The target was an ABM domain-containing protein, with the sequence MSTTTPVAVVVRVEIEQARIPTFLEVGLSVALELASQVMKIDVEGSRAEPGCLRFDLLRDSQTPNAFVFYEVYKDADAVAFHKEQPHYKSWADFKAQGGVLSQTAYKMDAIDFAV

The starting antibody Fv, numbered sequentially along each chain, was VH: QVQLQQSGPGLVKPSGTLSLTCAVSGAPILPLFLYSWVRQSPGRGLEWIGGILVGYPPYYSPSLKSRVTMSVDQPKNQFSLHLTSVTAADTAVYYCARFLSGFDYWGQGTLVTVSS VL: DIQLTQSPSSLSVSVGDRVTITCRASQAIGDELAWYQQKPGKAPKLLLYAASNLRSGVPSRFSGSGSGTDFTLTISSLQPEDFATYYCQHQKSGIFFGGGTKVEIK

Folding the sequences together gives this model.
Amino acid sequence: MSTTTPVAVVVRVEIEQARIPTFLEVGLSVALELASQVMKIDVEGSRAEPGCLRFDLLRDSQTPNAFVFYEVYKDADAVAFHKEQPHYKSWADFKAQGGVLSQTAYKMDAIDFAV
Amino acid sequence: QVQLQQSGPGLVKPSGTLSLTCAVSGAPILPLFLYSWVRQSPGRGLEWIGGILVGYPPYYSPSLKSRVTMSVDQPKNQFSLHLTSVTAADTAVYYCARFLSGFDYWGQGTLVTVSS
Amino acid sequence: DIQLTQSPSSLSVSVGDRVTITCRASQAIGDELAWYQQKPGKAPKLLLYAASNLRSGVPSRFSGSGSGTDFTLTISSLQPEDFATYYCQHQKSGIFFGGGTKVEIK
């Protein structure tokens, strides 16, 4: 077991359909799929970061517009590095234009991790 | 940071084709965002020409639809505008810009003059 | 087509003034309206989206209100860097811009 203190974050987001321009005629199912592709860009970029130990994207099976990121970093410096990356900033831009209805972040202590 | 960098000629002969390219850096070309071209001329103000939602046919302004073609090159992270059969009325500053709920990043603008 | 009419087309104001610009849609557009600032020789800059949501990094003296057909941009206390042309834009039936409001020094 590492002597470093990993930083774990669980982030629940709900996607705001109403931010999709009406004239594009994109239905809810398609809008959510496209939003998941934007989130997947952040996931894939984050997994390539040297300090990222885990980065999962989950979707609530009962709430179709709700997603969860499960993120684990080796330390706080790795978290700071992540927030400077183009893939993180792309996700932040989506949020900044109201693409996210709500977001809740939970910072977690690592008690027992799967290797 | 995200940057949109335009390229293409600023002088086009009447009846010719206006061609511009927008290179995106600092982020990939993203789904859900409409990658657009907007032009501005004295007296007419800002006019949306069209835009691309990746994976969908381009959306074109009805007034320009017959003369406009847009495309995206995802490997190069670029998108392009072609406007055919130009006249002096097409003289304007052309911008590329990215849209979701507003145009958050814009290219530097290219003055395109249609003149003999 | 849904037309946007901005008023006034121009106004002369002093630093410190409260500035109000209106944008009226010919049909209801919900909150699908954005506001932009443009200075000569520069691309427009997004100020607000969804009628009232301030873009990150935009000063809090800018605010927006309205829904449906009548929309307002307010600058609570004009600063020297706020002399510019302001545009509204909707995306309800396509992407359309208003004619602009030029805010200039008195």
């Amino acid at each position: 077991m590492s002597t470093t203190t990993p930083v774990a974050v669980v982030v629940r987001v709900e996607i705001e359909q109403a931010r999709i321009p009406t004239f594009l005629e994109v239905g809810l199912s398609v809008a959510l799929e496209l939003a998941s592709q934007v989130m997947k860009i952040d996931v894939e970029g984050s997994r390539a970061e040297p300090g990222c130990l885990r980065f999962d994207l989950l979707r609530d099976s009962q709430t179709p517009n709700a997603f969860v990121f499960y993120e684990v970093y080796k330390d706080a410096d790795a978290v700071a590095f992540h927030k400077e990356q183009p893939h993180y900033k792309s996700w932040a831009d989506f949020k900044a234009q109201g693409g996210v209805l709500s977001q809740t972040a939970y910072k977690m202590d690592a008690i027992d991790f799967a290797v | 940071q995200v940057q949109l960098q335009q390229s293409g000629p600023g002088l086009v002969k009447p009846s010719g084709t206006l061609s511009l390219t927008c290179a995106v850096s600092g982020a990939p070309i993203l789904p859900l965002f409409l990658y657009s071209w907007v032009r501005q001329s004295p007296g007419r103000g800002l006019e949306w020409i069209g835009g691309i939602l990746v994976g969908y046919p381009p959306y074109y302004s009805p007034s320009l639809k017959s003369r406009v073609t847009m495309s995206v090159d995802q490997p190069k992270n670029q998108f392009s505008l072609h406007l055919t059969s130009v006249t002096a009325a097409d003289t304007a500053v052309y911008y590329c810009a990215r849209f979701l709920s507003g145009f958050d990043y814009w290219g530097q603008g290219t003055l395109v003059t249609v003149s003999s | 087509d849904i037309q946007l009419t901005q008023s006034p087309s121009s106004l002369s104001v002093s630093v410190g003034d409260r500035v109000t610009i209106t944008c009226r849609a010919s049909q209801a557009i919900g909150d699908e309206l954005a506001w932009y600032q443009q200075k000569p020789g520069k691309a427009p800059k997004l100020l607000l989206y969804a009628a009232s949501n301030l873009r990150s990094g935009v000063p809090s003296r800018f605010s927006g209100s309205g829904s449906g057909t009548d929309f307002t941009l307010t600058i609570s206390s004009l600063q020297p860097e706020d002399f510019a042309t302001y545009y509204c834009q909707h995306q309800k039936s396509g992407i359309f811009f208003g004619g602009g409001t030029k805010v200039e020094i008195k």

All structures and binding effects described here were computed, and none was measured.

## Round 1: VH L30F

VH L30F, in CDR-H1, was predicted to be harmful. Leu30 had rested against target Ser90, and phenylalanine also reached Val38 and Ile41, while VL Tyr49 lost touch with target Gly98. The rigid ring may have been awkward to seat between these helices. The starting Fv remained the working design.

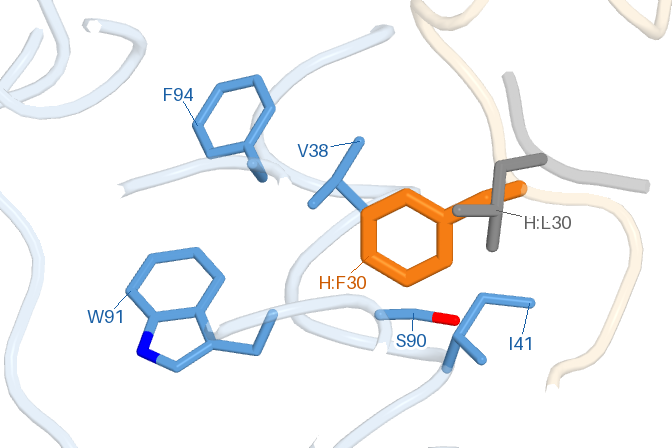
VH L30F near target Val38, Ile41 and Ser90, with the old side chain gray, the new one orange and target residues blue. Dashes in these pictures mark polar contacts in a single prediction; the text goes by what most predictions agree on, which may be fewer bonds.

## Round 2: VH Y56F/VL Y49W

With VH Y56F/VL Y49W, the Fv was expected to be a much stronger binder. In CDR-H2, Tyr56 had only grazed target Val30 and Leu34, whereas phenylalanine lay against both and Val26, a nonpolar patch that plausibly suited a ring without a hydroxyl. Framework VL Trp49 kept tyrosine's hydrogen bond to the target Ala96 backbone and its contacts along Ala96 to Gly98. Neither edit could be credited alone, and both entered the working design.

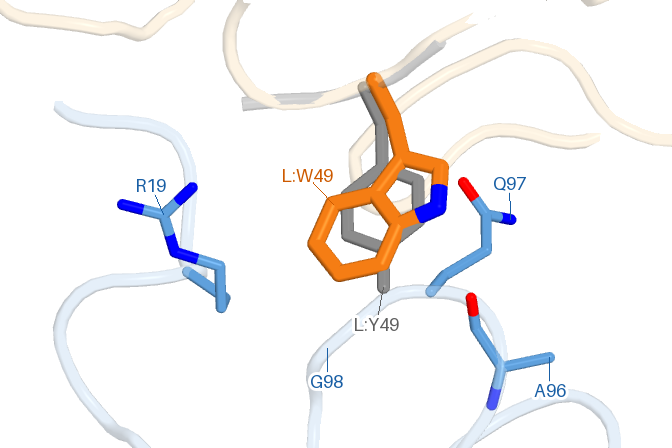
VL Y49W beside target Ala96, Gln97 and Gly98.

## Round 3: VH L30F

Repeated in the new working design, VH L30F was predicted to be very harmful. The ring again added target Val38 and Ile41, but VH Pro28, Pro31 and Ser101 lost packing with target Ile41, Leu34 and Gln97, respectively. Its bulk seemed to displace other residues, and leucine stayed.

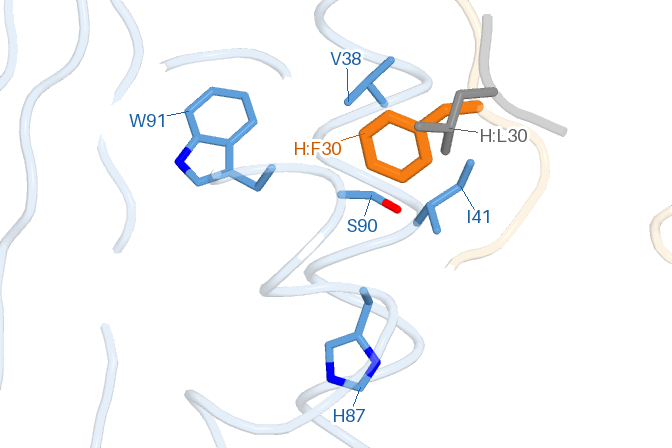
VH L30F among target Val38, Ile41 and Ser90.

## Round 4: VH L32Y

The CDR-H1 edit VH L32Y was predicted to be helpful. Leucine had nestled among target Ile20, Leu34, Ala35 and Phe94. Tyrosine kept these partners, added Arg19 and Ala31, and hydrogen-bonded to the backbone of Glu16 and Arg19. A longer ring with a polar tip apparently suited this oily pocket edged by backbone. The edit was kept, despite the loss of a salt bridge between VL Asp31 and target Arg19.

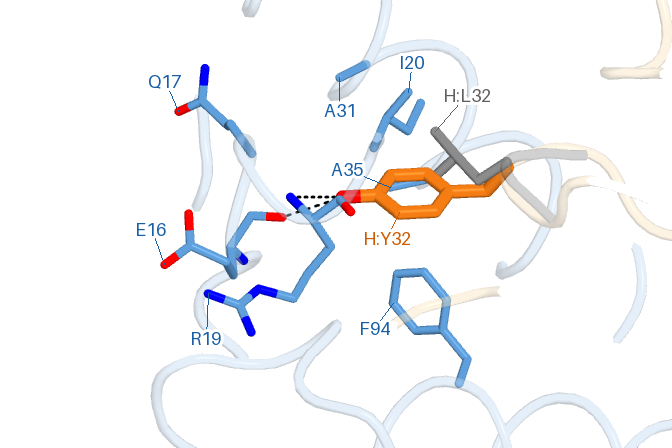
VH L32Y with target Glu16, Arg19, Ile20, Ala31, Ala35 and Phe94.

## Round 5: VH Y59H/S101K

VH Y59H/S101K was expected to give a far weaker binder. In CDR-H2, histidine preserved tyrosine's contact with target Leu24. In CDR-H3, lysine traded serine's hydrogen bond to the target Gln97 backbone for one to Gly98, and brought its positive charge close to Arg19. Repulsion may have contributed, though the edits were not separated. Both were dropped.

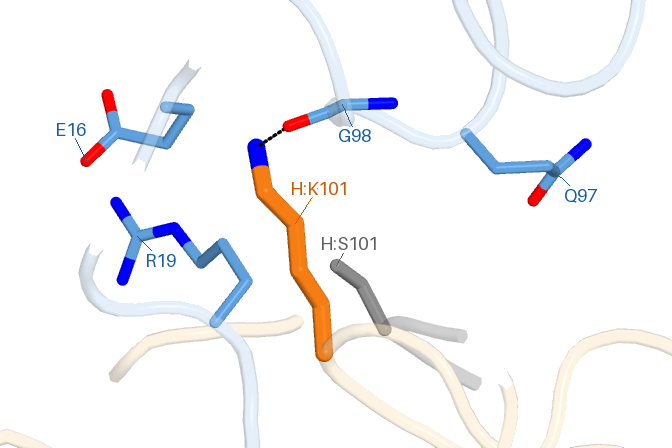
VH S101K near target Arg19, Gln97 and Gly98.

## Round 6: VH R98K/VL E32S

The pair VH R98K/VL E32S was predicted to be harmful. Arg98, in CDR-H3, had formed a salt bridge with target Asp93, but the shorter lysine found no stable partner. In CDR-L1, serine gave up glutamate's faint touch on target Thr22. VH Tyr105 gained a hydrogen bond to Asp93, perhaps a poor substitute for the ion pair. Neither edit was kept.

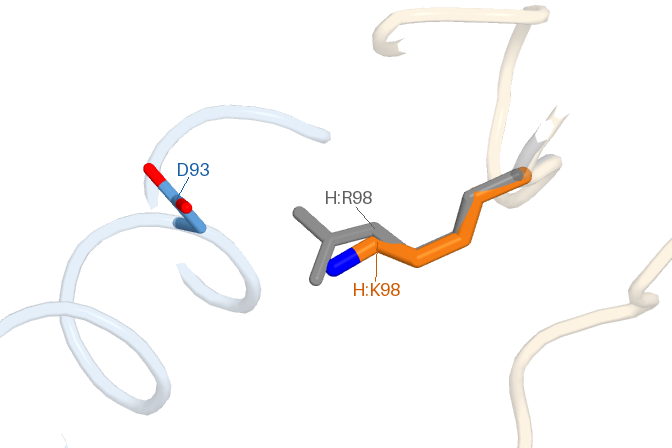
VH R98K beside target Asp93.

## Round 7: VH P31M

A much weaker binder was expected from VH P31M, in CDR-H1. Proline had fitted against Gln37, Val38 and Ile41 on a target helix, while methionine met only Leu34 and Gln37. Neighboring VH Tyr32 also lost its hydrogen bond to target Glu16, suggesting that proline helped position the loop. Proline was retained.

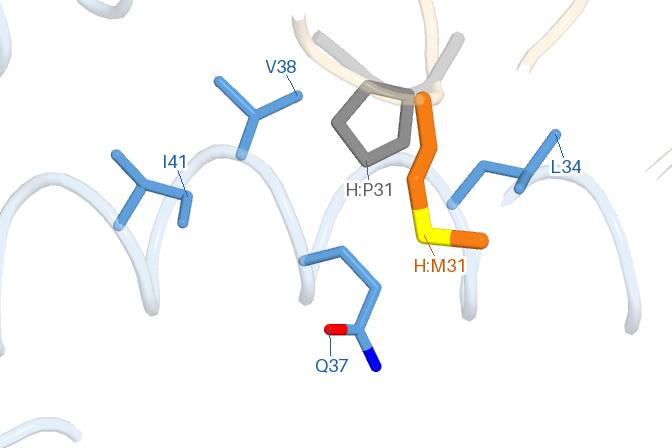
VH P31M against target Leu34, Gln37, Val38 and Ile41.

## Round 8: VH S101P/VL S93I

VH S101P/VL S93I was predicted to do considerable harm. Proline, which cannot donate a hydrogen bond, leaned on target Arg19 and forfeited serine's bond to the Gln97 backbone. Adjacent VH Leu100 lost target Phe94. In CDR-L3, isoleucine skimmed target Phe23 just as serine had. The visible losses lay in CDR-H3, but either edit could have contributed, and both were discarded.

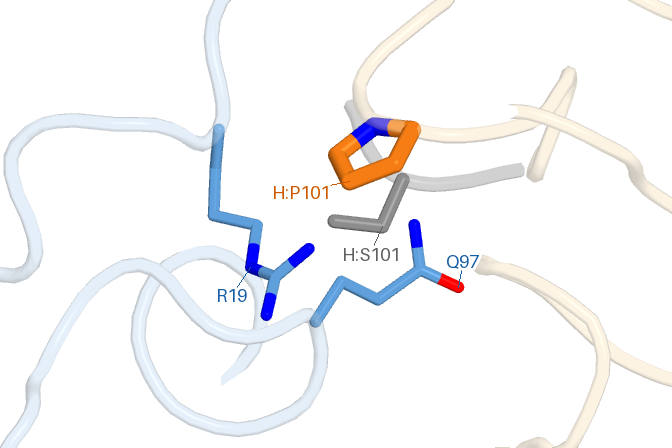
VH S101P near target Arg19 and Gln97.

## Round 9: VH A27P/P31F

The CDR-H1 variant VH A27P/P31F was expected to be a far weaker binder. Pro27 sat more closely against target Ser90 than alanine had, but Phe31 kept only Gln37 of proline's partners. VH Tyr32 again lost its bond to target Glu16, echoing the methionine variant, although A27P may have shared the blame. The working design stood.

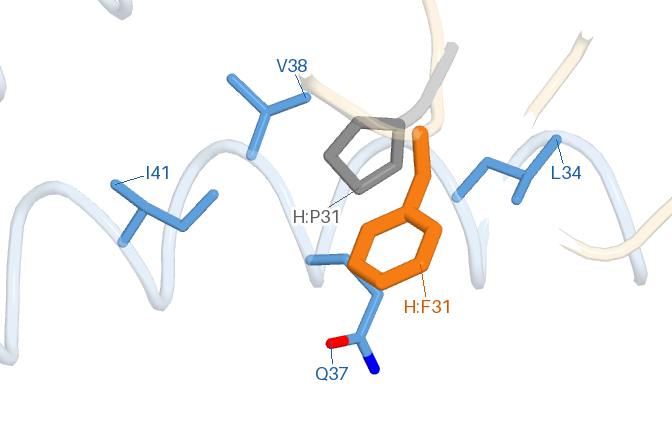
VH P31F with target Leu34, Gln37, Val38 and Ile41.

## Round 10: VL E32D

Shortening a CDR-L1 side chain with VL E32D was predicted to be helpful. Glutamate had merely brushed target Thr22, and aspartate, with the same charge, made no lasting contact. The contacts did not explain the gain. Aspartate joined the working design.

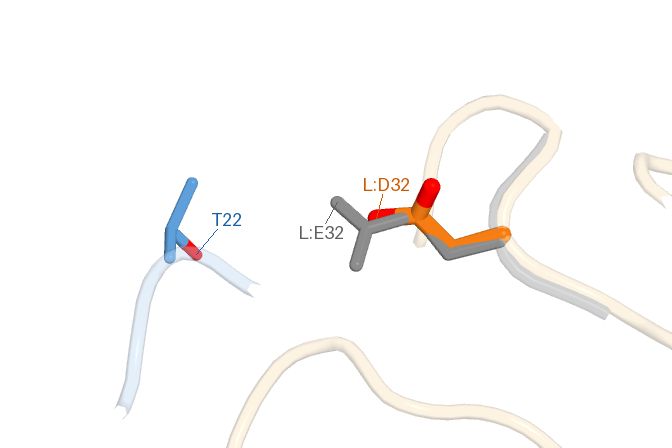
VL E32D near target Thr22.

## Round 11: VH P31G

For VH P31G, the predicted harm was large. Glycine only grazed target Leu34 and Val38, abandoning proline's fit against Gln37, Val38 and Ile41, and VH Leu30 lost target Ser90. Since both larger and smaller replacements had fared poorly, proline's compact shape and backbone restraint probably mattered. It stayed.

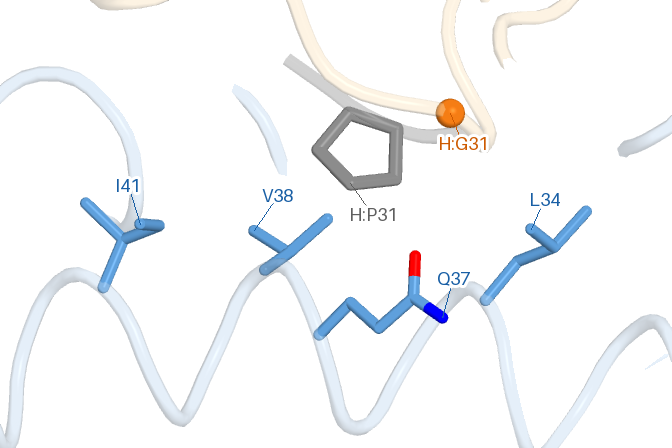
VH P31G beside target Leu34, Gln37, Val38 and Ile41.

## Round 12: VH P28S

VH P28S, also in CDR-H1, was expected to make a much weaker binder. Proline had lightly touched target Ile41 and Ser90, and serine held neither. So small a contact change hardly explained the result, though the loop may have lost useful rigidity. The edit was dropped.

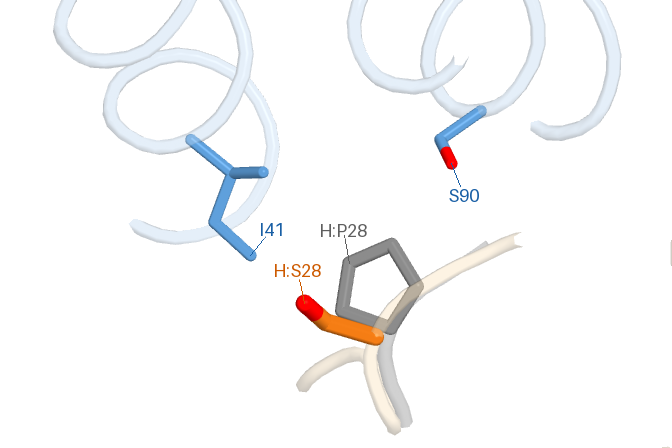
VH P28S near target Ile41 and Ser90.

## Round 13: VH Y32L

The reversion VH Y32L was predicted to be harmful. Leucine still met target Ile20, Leu34, Ala35 and Phe94, but lost Arg19, Ala31 and the bond to the Glu16 backbone. VH Leu30 and Pro31 also slipped off target Ile41. This supported the reading from round 4, and tyrosine remained.

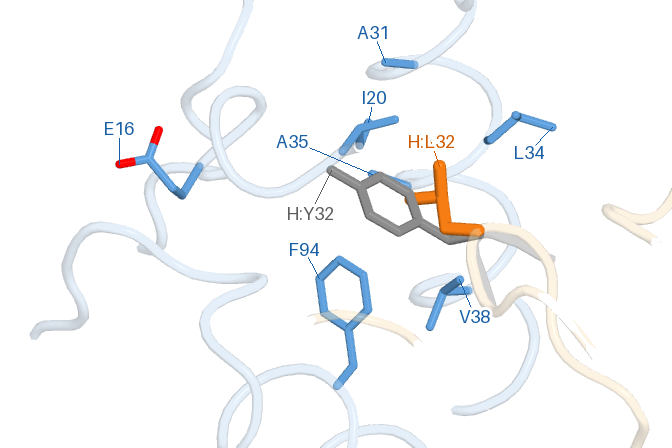
VH Y32L among target Glu16, Ile20, Ala31, Leu34, Ala35 and Phe94.

## Round 14: VH V54A

With VH V54A, in CDR-H2, a weaker binder was expected. Valine and alanine alike made only marginal contact with target Leu34, and VH Pro28 even gained target Ile41. The contacts offered no explanation, but valine may have supported its own loop. It was retained.

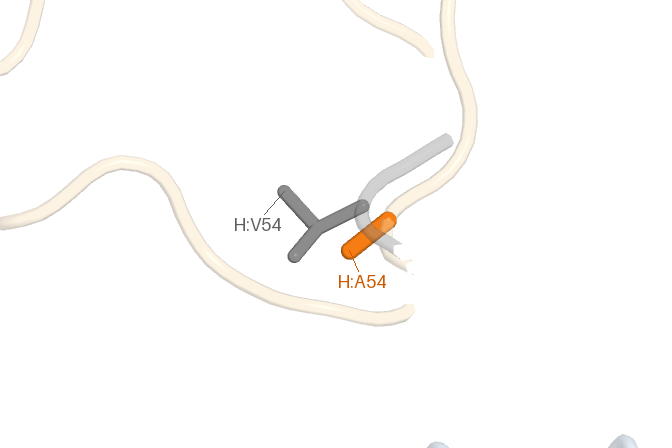
VH V54A, with no target residue close enough to be drawn.

## Round 15: VL K92I

VL K92I, in CDR-L3, was predicted to be very harmful, although the variant could not be reliably placed on the target. Lysine had only skirted target Thr22 and Phe23. With isoleucine's contacts uncertain, the cause remained unclear, and lysine stayed.

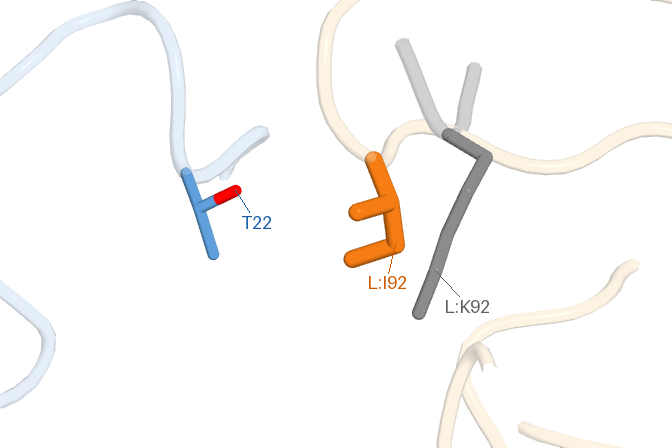
VL K92I near target Thr22.

## Round 16: VH A27D/R98Q

The combination VH A27D/R98Q was expected to yield a far weaker binder. Asp27 gained a hydrogen bond to target Ser90 but placed a negative charge near Asp93. Neutral Gln98 lost arginine's salt bridge to that same aspartate and scarcely reached target Gln97. Both edits plausibly worsened the charge balance there, and neither was kept.

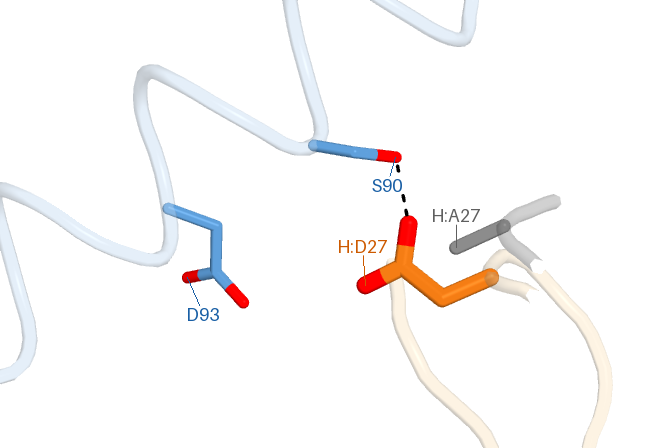
VH A27D beside target Ser90 and Asp93.

## Round 17: VH L30G

VH L30G was predicted to be harmless, leaving binding about unchanged. Glycine gave up leucine's contact with target Ser90 and most of that with Ile41. Meanwhile VH Val2, Pro28 and Tyr32 gained target Lys89, Pro86 and Val38, respectively, perhaps compensating. The position seemed to tolerate a gap better than a ring. The working design kept leucine.

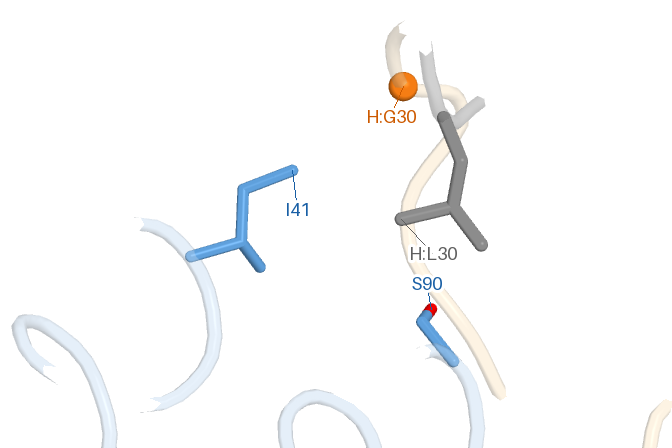
VH L30G near target Ile41 and Ser90.

## What the predictions favored

The best design carried VH L32Y/Y56F and VL E32D/Y49W. It had a confidently modelled interface and was expected to be a much stronger binder than the starting Fv. Its sequence was VH: QVQLQQSGPGLVKPSGTLSLTCAVSGAPILPYFLYSWVRQSPGRGLEWIGGILVGFPPYYSPSLKSRVTMSVDQPKNQFSLHLTSVTAADTAVYYCARFLSGFDYWGQGTLVTVSS VL: DIQLTQSPSSLSVSVGDRVTITCRASQAIGDDLAWYQQKPGKAPKLLLWAASNLRSGVPSRFSGSGSGTDFTLTISSLQPEDFATYYCQHQKSGIFFGGGTKVEIK

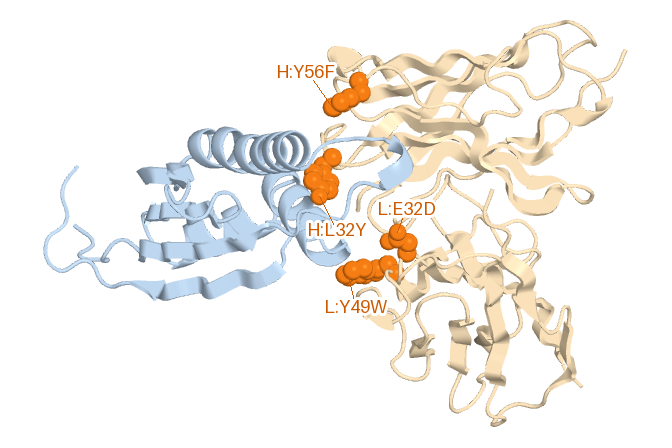
The final complex, with the target pale blue, the binder pale orange and side chains that differ from the start as orange spheres.

The predictions favored an aromatic side chain with a polar tip at VH 32, filling the pocket around target Ile20, Ala35 and Phe94 while bonding to the Glu16 backbone. They favored prolines at VH 28 and 31, the latter fitted against target Gln37, Val38 and Ile41. VH Phe56 on the nonpolar Val26, Val30 and Leu34 patch and VL Trp49 beside target Ala96 to Gly98 were favored as a pair.

Paired edits also suggested keeping arginine at VH 98 for target Asp93 and a small hydrogen-bond donor at VH 101 for the Gln97 backbone. VH Val54, VL Asp32 and, less certainly, VL Lys92 were preferred for reasons the contacts left open. VH Trp48, Tyr59 and Phe99 and VL Gln91 and Ile95 covered target Pro21, Phe23 and Leu24, but were never tested singly.

The predictions disfavored a bulky ring at VH 30, replacing either of those prolines and, more tentatively, placing like charges near target Arg19 or Asp93.